Target, the bacterial UPF0213 protein EZJ58_4685: MSTSWYLYLIRTGDGILYTGITTDVTRRLRQHERGVGAKALRGRGPLTLVFHCPAGDRSNALQWEYRIKQLTHGQKEQLVSAPVSALEDMWSSVFPRRA

Starting nanobody: QVQLVESGGGSVQAGGSLRLSCAASGSSFLILVMGWFRQAPGKEREGVAALNLVNDRAYYANSVKGRFTVSLDNAKNTVYLQMNSLKPEDTALYYCAAVALVVDSSGRIRPYDYWGQGTQVTVSA

Predicted starting complex, target first:
Amino acid sequence: MSTSWYLYLIRTGDGILYTGITTDVTRRLRQHERGVGAKALRGRGPLTLVFHCPAGDRSNALQWEYRIKQLTHGQKEQLVSAPVSALEDMWSSVFPRRA
Amino acid sequence: QVQLVESGGGSVQAGGSLRLSCAASGSSFLILVMGWFRQAPGKEREGVAALNLVNDRAYYANSVKGRFTVSLDNAKNTVYLQMNSLKPEDTALYYCAAVALVVDSSGRIRPYDYWGQGTQVTVSA
């Protein structure tokens, strides 16, 4: 059986976007908050989970982690905002947007 | 690119249940949003359910709330639509649709829309 993996981005208190992968986003965020996770995040609270998504198996997650880490800060910010726009576009093509 | 394949459609009596599957395959993608749409004969296509995979929020048309549930099996890249308490008016061709991040030909990461071919659901009185 394959284990499910997730890709995530954390925004630090000083505005850095950190990219990671994990099998359990909640547990990993707690580890980072307690200072027992990534060294790069220690002392940079508050930490905010600003993006996560299913990344399939470990191999796919590792490939995407590498790709996301190569992005500029501005490109990562665009990624963080993308899911809202995508949902609106999909829904508006079938439903009127008006509530 | 991403291909979406629906399965699990069929015929069932009113009050019954079906589970639709939408398997996503292809090279190197991340799904952000997955939705289910349906079209009955002589009617316009309508949204049924959607799952925002980033914030884990599910959305449902009023006509299916409480009866249908959307969920994800991440390891299989498969989204399910559990349809309970089915009614004759649920009869339709059901489509899976997704927005996924892929790497385009210029090397940029971009979201694109993908649609499946549809699976028929028929609910008899």
């Amino acid at each position: 059986m394959s284990t499910s993996w997730y890709l995530y981005l954390i925004r630090t208190g000083d505005g850095i976007l950190y990219t990671g992968i994990t099998t359990d986003v909640t547990r990993r965020l707690r580890q980072h908050e307690r200072g027992v996770g990534a060294k790069a995040l220690r002392g940079r609270g508050p930490l905010t989970l600003v993006f996560h998504c299913p990344a399939g198996d470990r191999s796919n997650a590792l490939q995407w982690e590498y790709r996301i880490k190569q992005l500029t800060h501005g490109q990562k910010e665009q990624l963080v905002s993308a899911p809202v726009s995508a949902l609106e576009d999909m829904w508006s093509s079938v439903f009127p947007r008006r509530a | 690119q991403v291909q979406l394949v629906e399965s699990g459609g069929g015929s069932v009596q009113a009050g019954g249940s079906l589970r639709l599957s939408c398997a996503a395959s292809g090279s190197s993608f991340l799904i952000l949003v997955m939705g289910w749409f349906r079209q009955a004969p002589g009617k316009e296509r309508e949204g049924v359910a959607a799952l925002n995979l980033v914030n884990d929020r599910a959305y449902y048309a009023n006509s299916v709330k409480g009866r249908f549930t959307v969920s994800l099996d991440n390891a299989k890249n498969t989204v399910y639509l559990q349809m309970n308490s089915l009614k004759p008016e649920d009869t339709a061709l059901y489509y899976c649709a997704a927005v996924a991040l892929v790497v385009d030909s210029s090397g940029r990461i971009r979201p694109y829309d993908y649609w499946g071919q549809g699976t028929q659901v028929t609910v008899s009185a």

The site combined a strand of the target, around Phe51, His52 and Pro54, with helical surfaces bearing Trp64, Arg67, Leu79, Pro83, Leu87 and Met90, and the nearby loop residue Trp91. Residues are numbered sequentially along each chain, not by an antibody scheme. All structures and binding outcomes here were computed, and none was measured. Each candidate was built from and compared with the reference, the best design up to that point.

The first candidate combined D56H, L101I and I109L and ranked worse than the starting nanobody. In the reference, CDR2 Asp56 had grazed target His52, while CDR3 Leu101 and Ile109 both rested against target Trp64, also reaching Leu79 and Leu71, respectively. The candidate could not be placed reliably on the target, so its contacts offered no explanation.

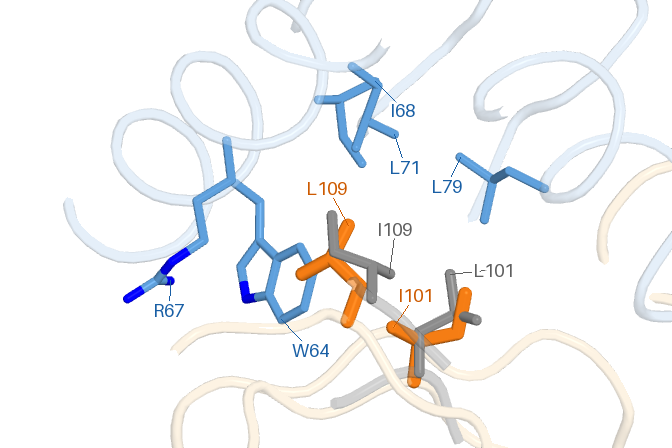
I109L and L101I near target Trp64, Leu71 and Leu79, with old side chains in gray, new ones in orange and target residues in blue. In every panel, a dashed line is a polar contact in that particular model; only those that persist from model to model count as bonds in the text.

L101I alone gave a poorer predicted binder. Isoleucine met target Trp64 and Leu79 just as leucine had. The contacts therefore did not explain the decline, although branching closer to the backbone may have made the fit less comfortable.

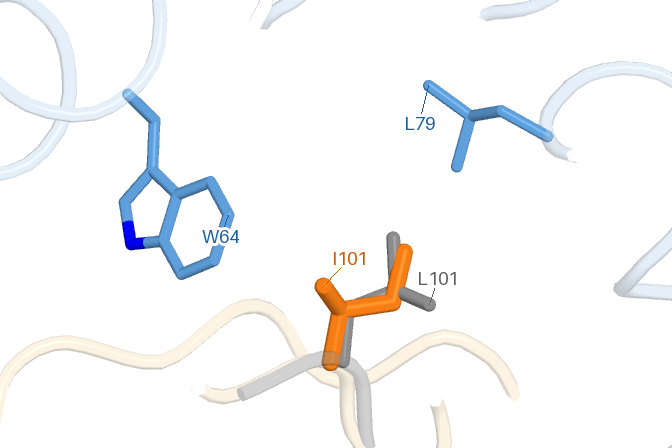
L101I beside target Trp64 and Leu79.

Together, the CDR1 mutations S28G, L30W and I31M were computed to be strongly unfavorable. Ser28 had hydrogen-bonded to target Trp64 and Arg67, Leu30 had nestled among target Cys53, Ala55 and Trp64, and Ile31 had only brushed the target strand. No dependable binding geometry emerged, and the effect could not be assigned to one mutation.

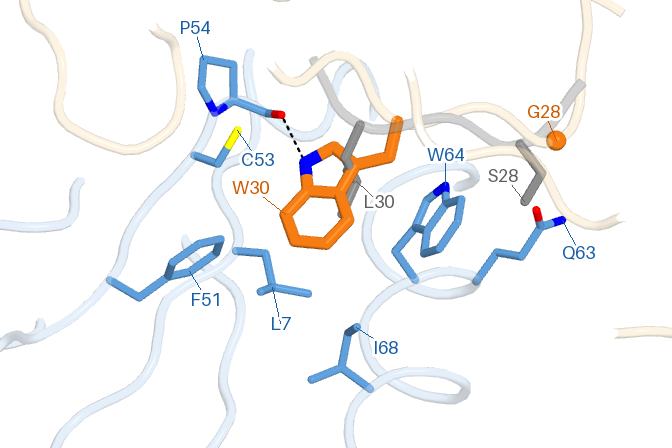
L30W and S28G with target Phe51, Cys53, Gln63 and Trp64.

V33M, in CDR1, left the ranking essentially unchanged. Valine had contacted target Leu87 and Met90, whereas methionine contacted Leu87 and Trp91, and binder Leu32 lost touch with target Phe51. One set of nonpolar contacts apparently replaced another of similar value, and Val33 was retained.

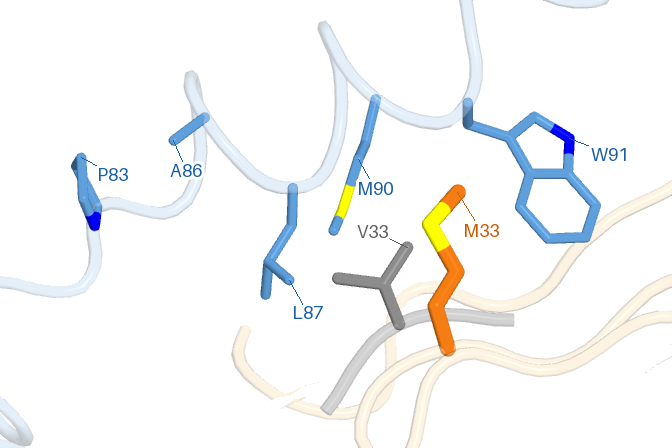
V33M among target Leu87, Met90 and Trp91.

P111M was predicted to stabilize the complex and became the reference. This CDR3 proline had made no persistent contact with the target, but methionine reached target Ala82. The added nonpolar contact plausibly outweighed the loss of hydrogen bonds from binder Asn74 to the backbone of target Trp5 and Gly56.

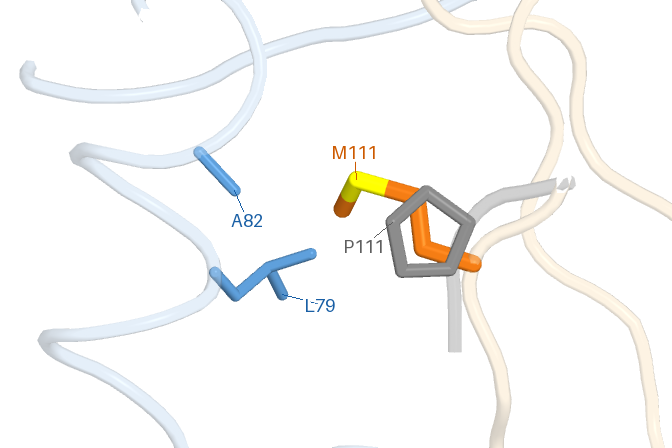
P111M near target Leu79 and Ala82.

On this background, V33F underperformed in silico. Val33 now lay against target Pro83, Leu87 and Trp91, and phenylalanine exchanged Pro83 for Met90. Binder Tyr59 and Val99 also gained contacts with target Trp91 and Met90, respectively, to no net benefit. Since methionine had been tolerated, the rigid ring may have been harder to accommodate than a flexible chain.

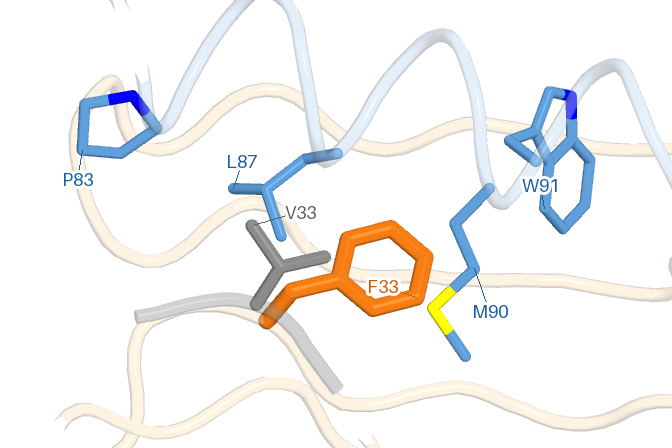
V33F with target Pro83, Leu87, Met90 and Trp91.

V102T was computed to be neutral and was not kept. Both valine and threonine at this CDR3 position only skimmed target Trp64, so the added hydroxyl probably had little to act on.

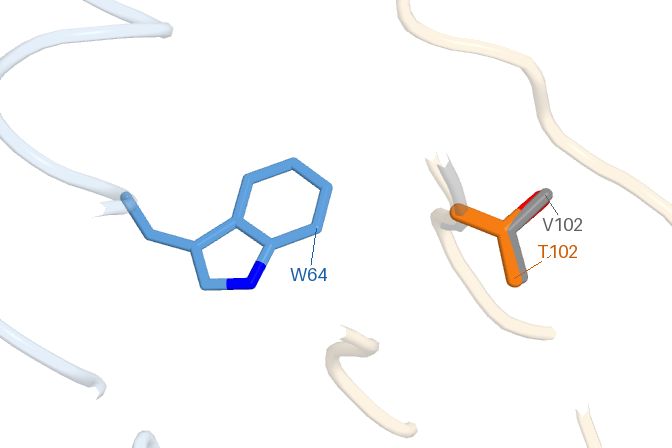
V102T beside target Trp64.

The CDR2 mutation L53F ranked about level with the reference. Phenylalanine preserved leucine's contact with target Pro54, and a backbone hydrogen bond to target His52 appeared. These changes brought no evident advantage, and Leu53 stayed.

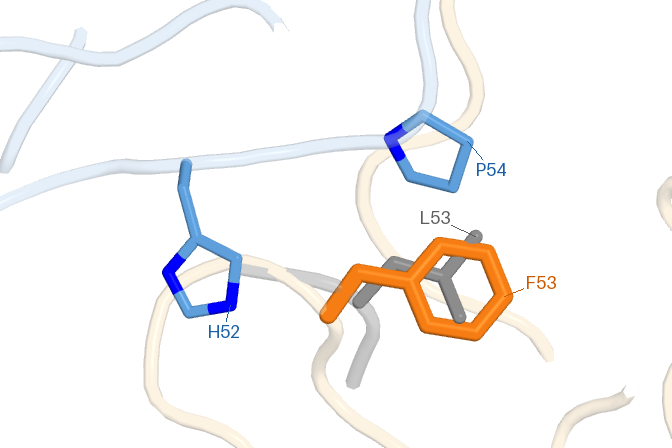
L53F next to target His52 and Pro54.

S28M was predicted to destabilize the complex. The serine had hydrogen-bonded to target Arg67, whereas methionine lay against target Gln63 and Trp64, and binder Ile109 lost its contact with target Leu71. The new packing seemingly failed to repay the lost polar interaction.

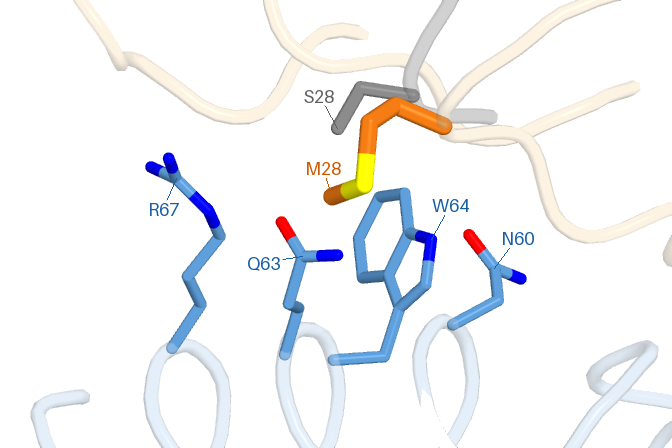
S28M near target Gln63, Trp64 and Arg67.

S28I also ranked worse. Isoleucine made the same trade, giving up the bond to target Arg67 for contact with Gln63 and Trp64. That two differently shaped hydrophobic residues fared alike suggested a preference for a small polar side chain here.

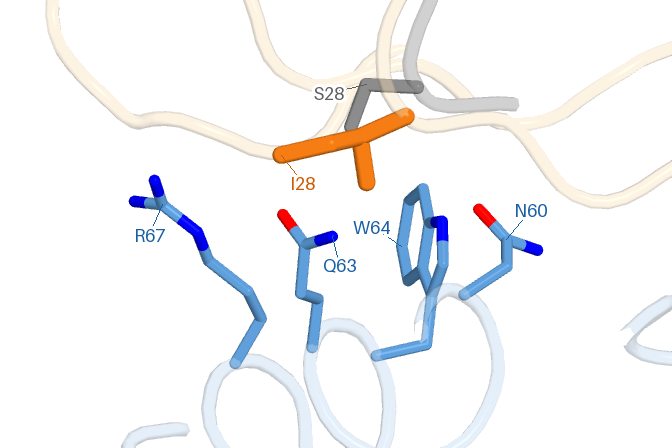
S28I near target Gln63, Trp64 and Arg67.

A candidate carrying A97V, V99I and L101Y in CDR3 outperformed the reference in silico and replaced it. Position 97 shifted from target Trp91 to Met90, and position 99 added Met90 to its contact with Ala86. Tyr101 kept leucine's contacts with target Trp64 and Leu79, extended to Phe51 and Pro83, and hydrogen-bonded to the Leu79 backbone. Binder Met111 gained target Ala86, while binder Ile109 lost target Leu71. Tyrosine can fill a nonpolar recess while satisfying a backbone polar group, but the gain could be credited only to the combination.

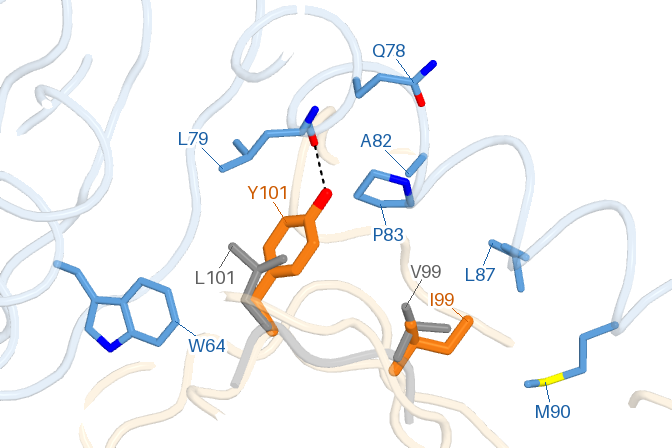
L101Y and V99I with target Trp64, Leu79, Pro83 and Met90.

L30F produced a much poorer predicted binder. Phenylalanine retained leucine's contacts with target Cys53, Ala55 and Trp64 and added Leu7 and Phe51. Other contacts formed too, including a backbone hydrogen bond from binder Phe29 to target Trp64. However, binder Val54 and Asp56 each lost a hydrogen bond to target His52, and binder Asn74 lost one to target Tyr6. The larger ring may have pushed CDR2 out of position along the strand.

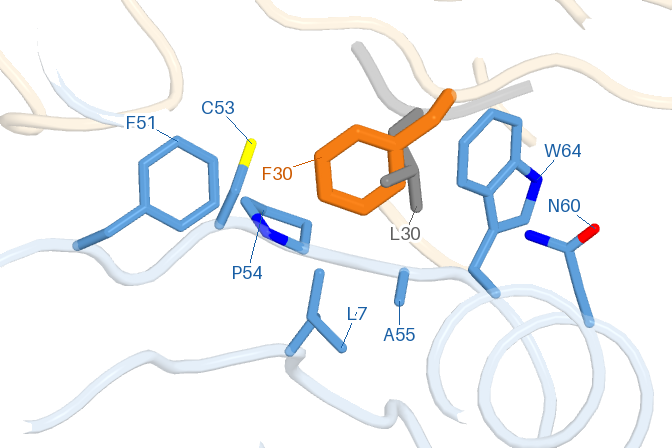
L30F among target Leu7, Phe51, Cys53, Ala55 and Trp64.

V54T, in CDR2, was computed to be favorable and was carried forward. Like valine, threonine sat against target Phe51 and Pro83 and maintained backbone hydrogen bonding with His52. The unchanged contacts did not account for the improvement, though a hydroxyl on a side chain of nearly the same shape might suit this strand edge.

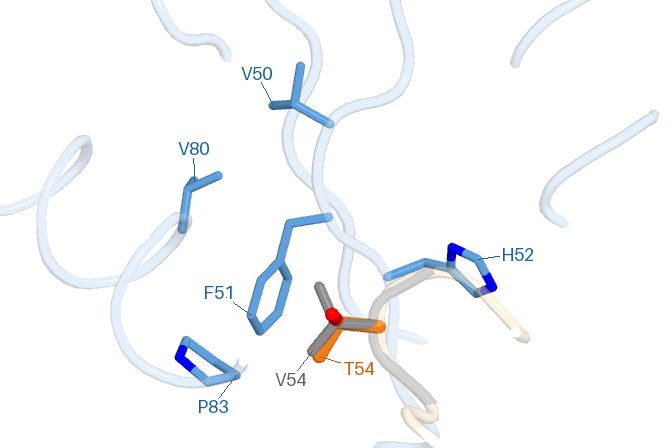
V54T beside target Phe51, His52 and Pro83.

T54Y ranked far worse. Tyrosine still touched target Phe51, reached Val84 and hydrogen-bonded to the Val50 backbone, but it lost Pro83 and the main-chain pairing with His52, although another hydrogen bond to His52 remained. Binder Leu32 gained target Cys53, and binder Trp115 lost target Met90. The ring was probably too large to permit the close approach that valine and threonine allowed.

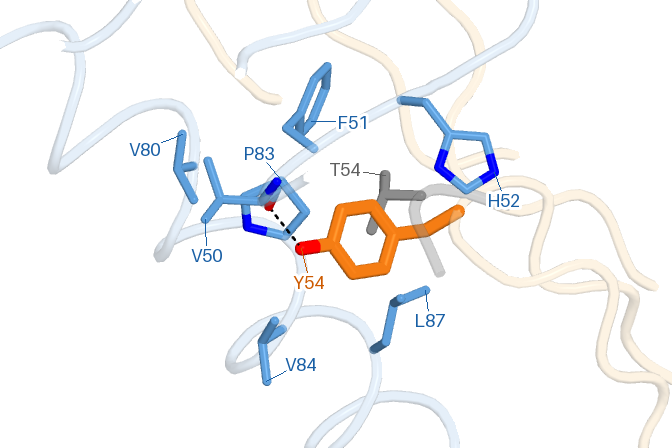
T54Y with target Val50, Phe51, His52, Pro83 and Val84.

The CDR1 mutation L32R was predicted to destabilize the complex severely. Leucine had rested on target Phe51 and Pro83, whereas arginine contacted only Ala82. Binder Thr54 also lost Phe51, Pro83 and its main-chain pairing with His52 on the target. A charged group appeared ill suited to this nonpolar patch, with the disturbance spreading to CDR2.

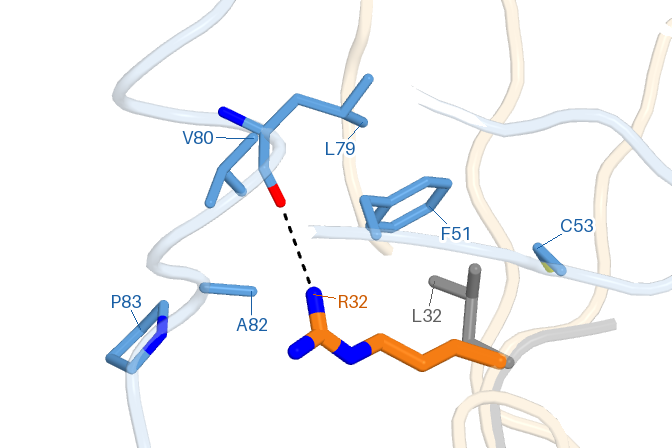
L32R near target Phe51, Ala82 and Pro83.

V102Y made no appreciable difference in silico and was not adopted. Tyrosine, like valine, made only glancing contact with target Trp64, although binder Met111 gained target Pro83. Together with the threonine result, this suggested that position 102 contributed little to the interface.

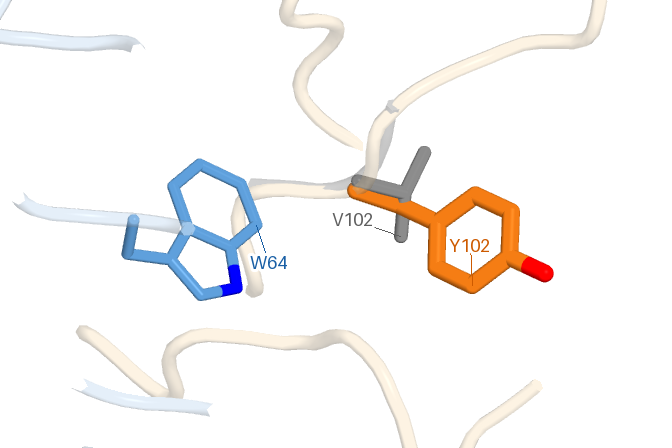
V102Y beside target Trp64.

Y101R underperformed by a wide margin in silico. Arginine preserved the contacts with target Trp64 and Leu79 and even the hydrogen bond to the Leu79 backbone, but lost Phe51 and Pro83. Binder Thr54 lost its main-chain pairing with target His52, and binder Trp115 left target Met90, while new contacts from binder Phe29, Leu32 and Asn74 did not compensate. The hydrogen bond alone was thus insufficient, and the recess seemed to prefer an uncharged ring spanning it.

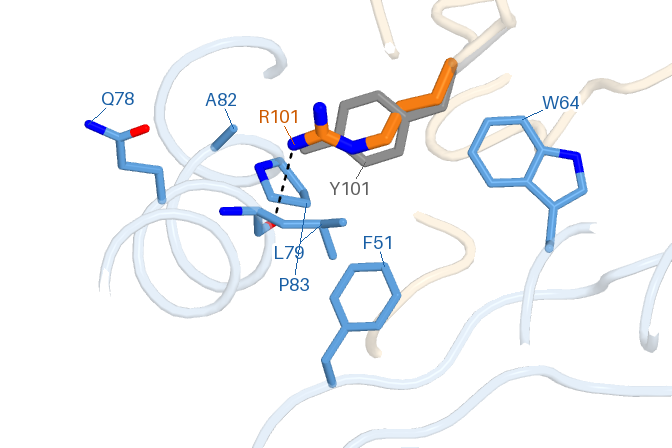
Y101R among target Phe51, Trp64, Leu79 and Pro83.

The best design overall carried V54T, A97V, V99I, L101Y and P111M. It ranked far better than the starting nanobody, and its interface was predicted with confidence.

Final nanobody: QVQLVESGGGSVQAGGSLRLSCAASGSSFLILVMGWFRQAPGKEREGVAALNLTNDRAYYANSVKGRFTVSLDNAKNTVYLQMNSLKPEDTALYYCVAIAYVVDSSGRIRMYDYWGQGTQVTVSA

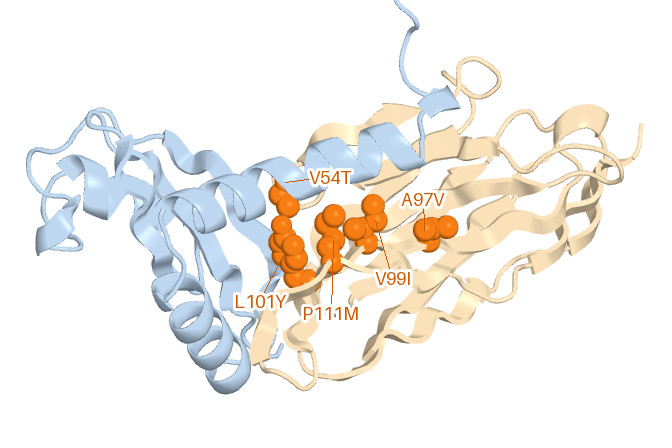
The final complex, with the target in pale blue, the nanobody in pale orange and side chains that differ from the start as orange spheres.

Overall, the predictions favored closely fitted, largely nonpolar side chains around a backbone pairing with target His52. Binder Leu32, Thr54 and Tyr101 converged on target Phe51 and Pro83, with a small residue favored at 54 and the tyrosine bridging to target Trp64 and Leu79. Binder Leu30 suited the space by target Cys53, Ala55 and Trp64. Along the target surface from Ala82 to Trp91, the preferred design used valine at binder positions 33 and 97, isoleucine at 99 and methionine at 111. Serine was preferred at binder position 28, although its bond to target Arg67 was not evident in the final model, while positions 53 and 102 tolerated the substitutions tried.

The predictions disfavored aromatic rings at binder positions 30, 33 and 54, arginine at 32 and 101, isoleucine at 101, and larger hydrophobic residues at 28. Every strongly unfavorable candidate that could be modelled reliably had weakened hydrogen bonding to target His52, suggesting that extra contacts were worth having only when that pairing survived.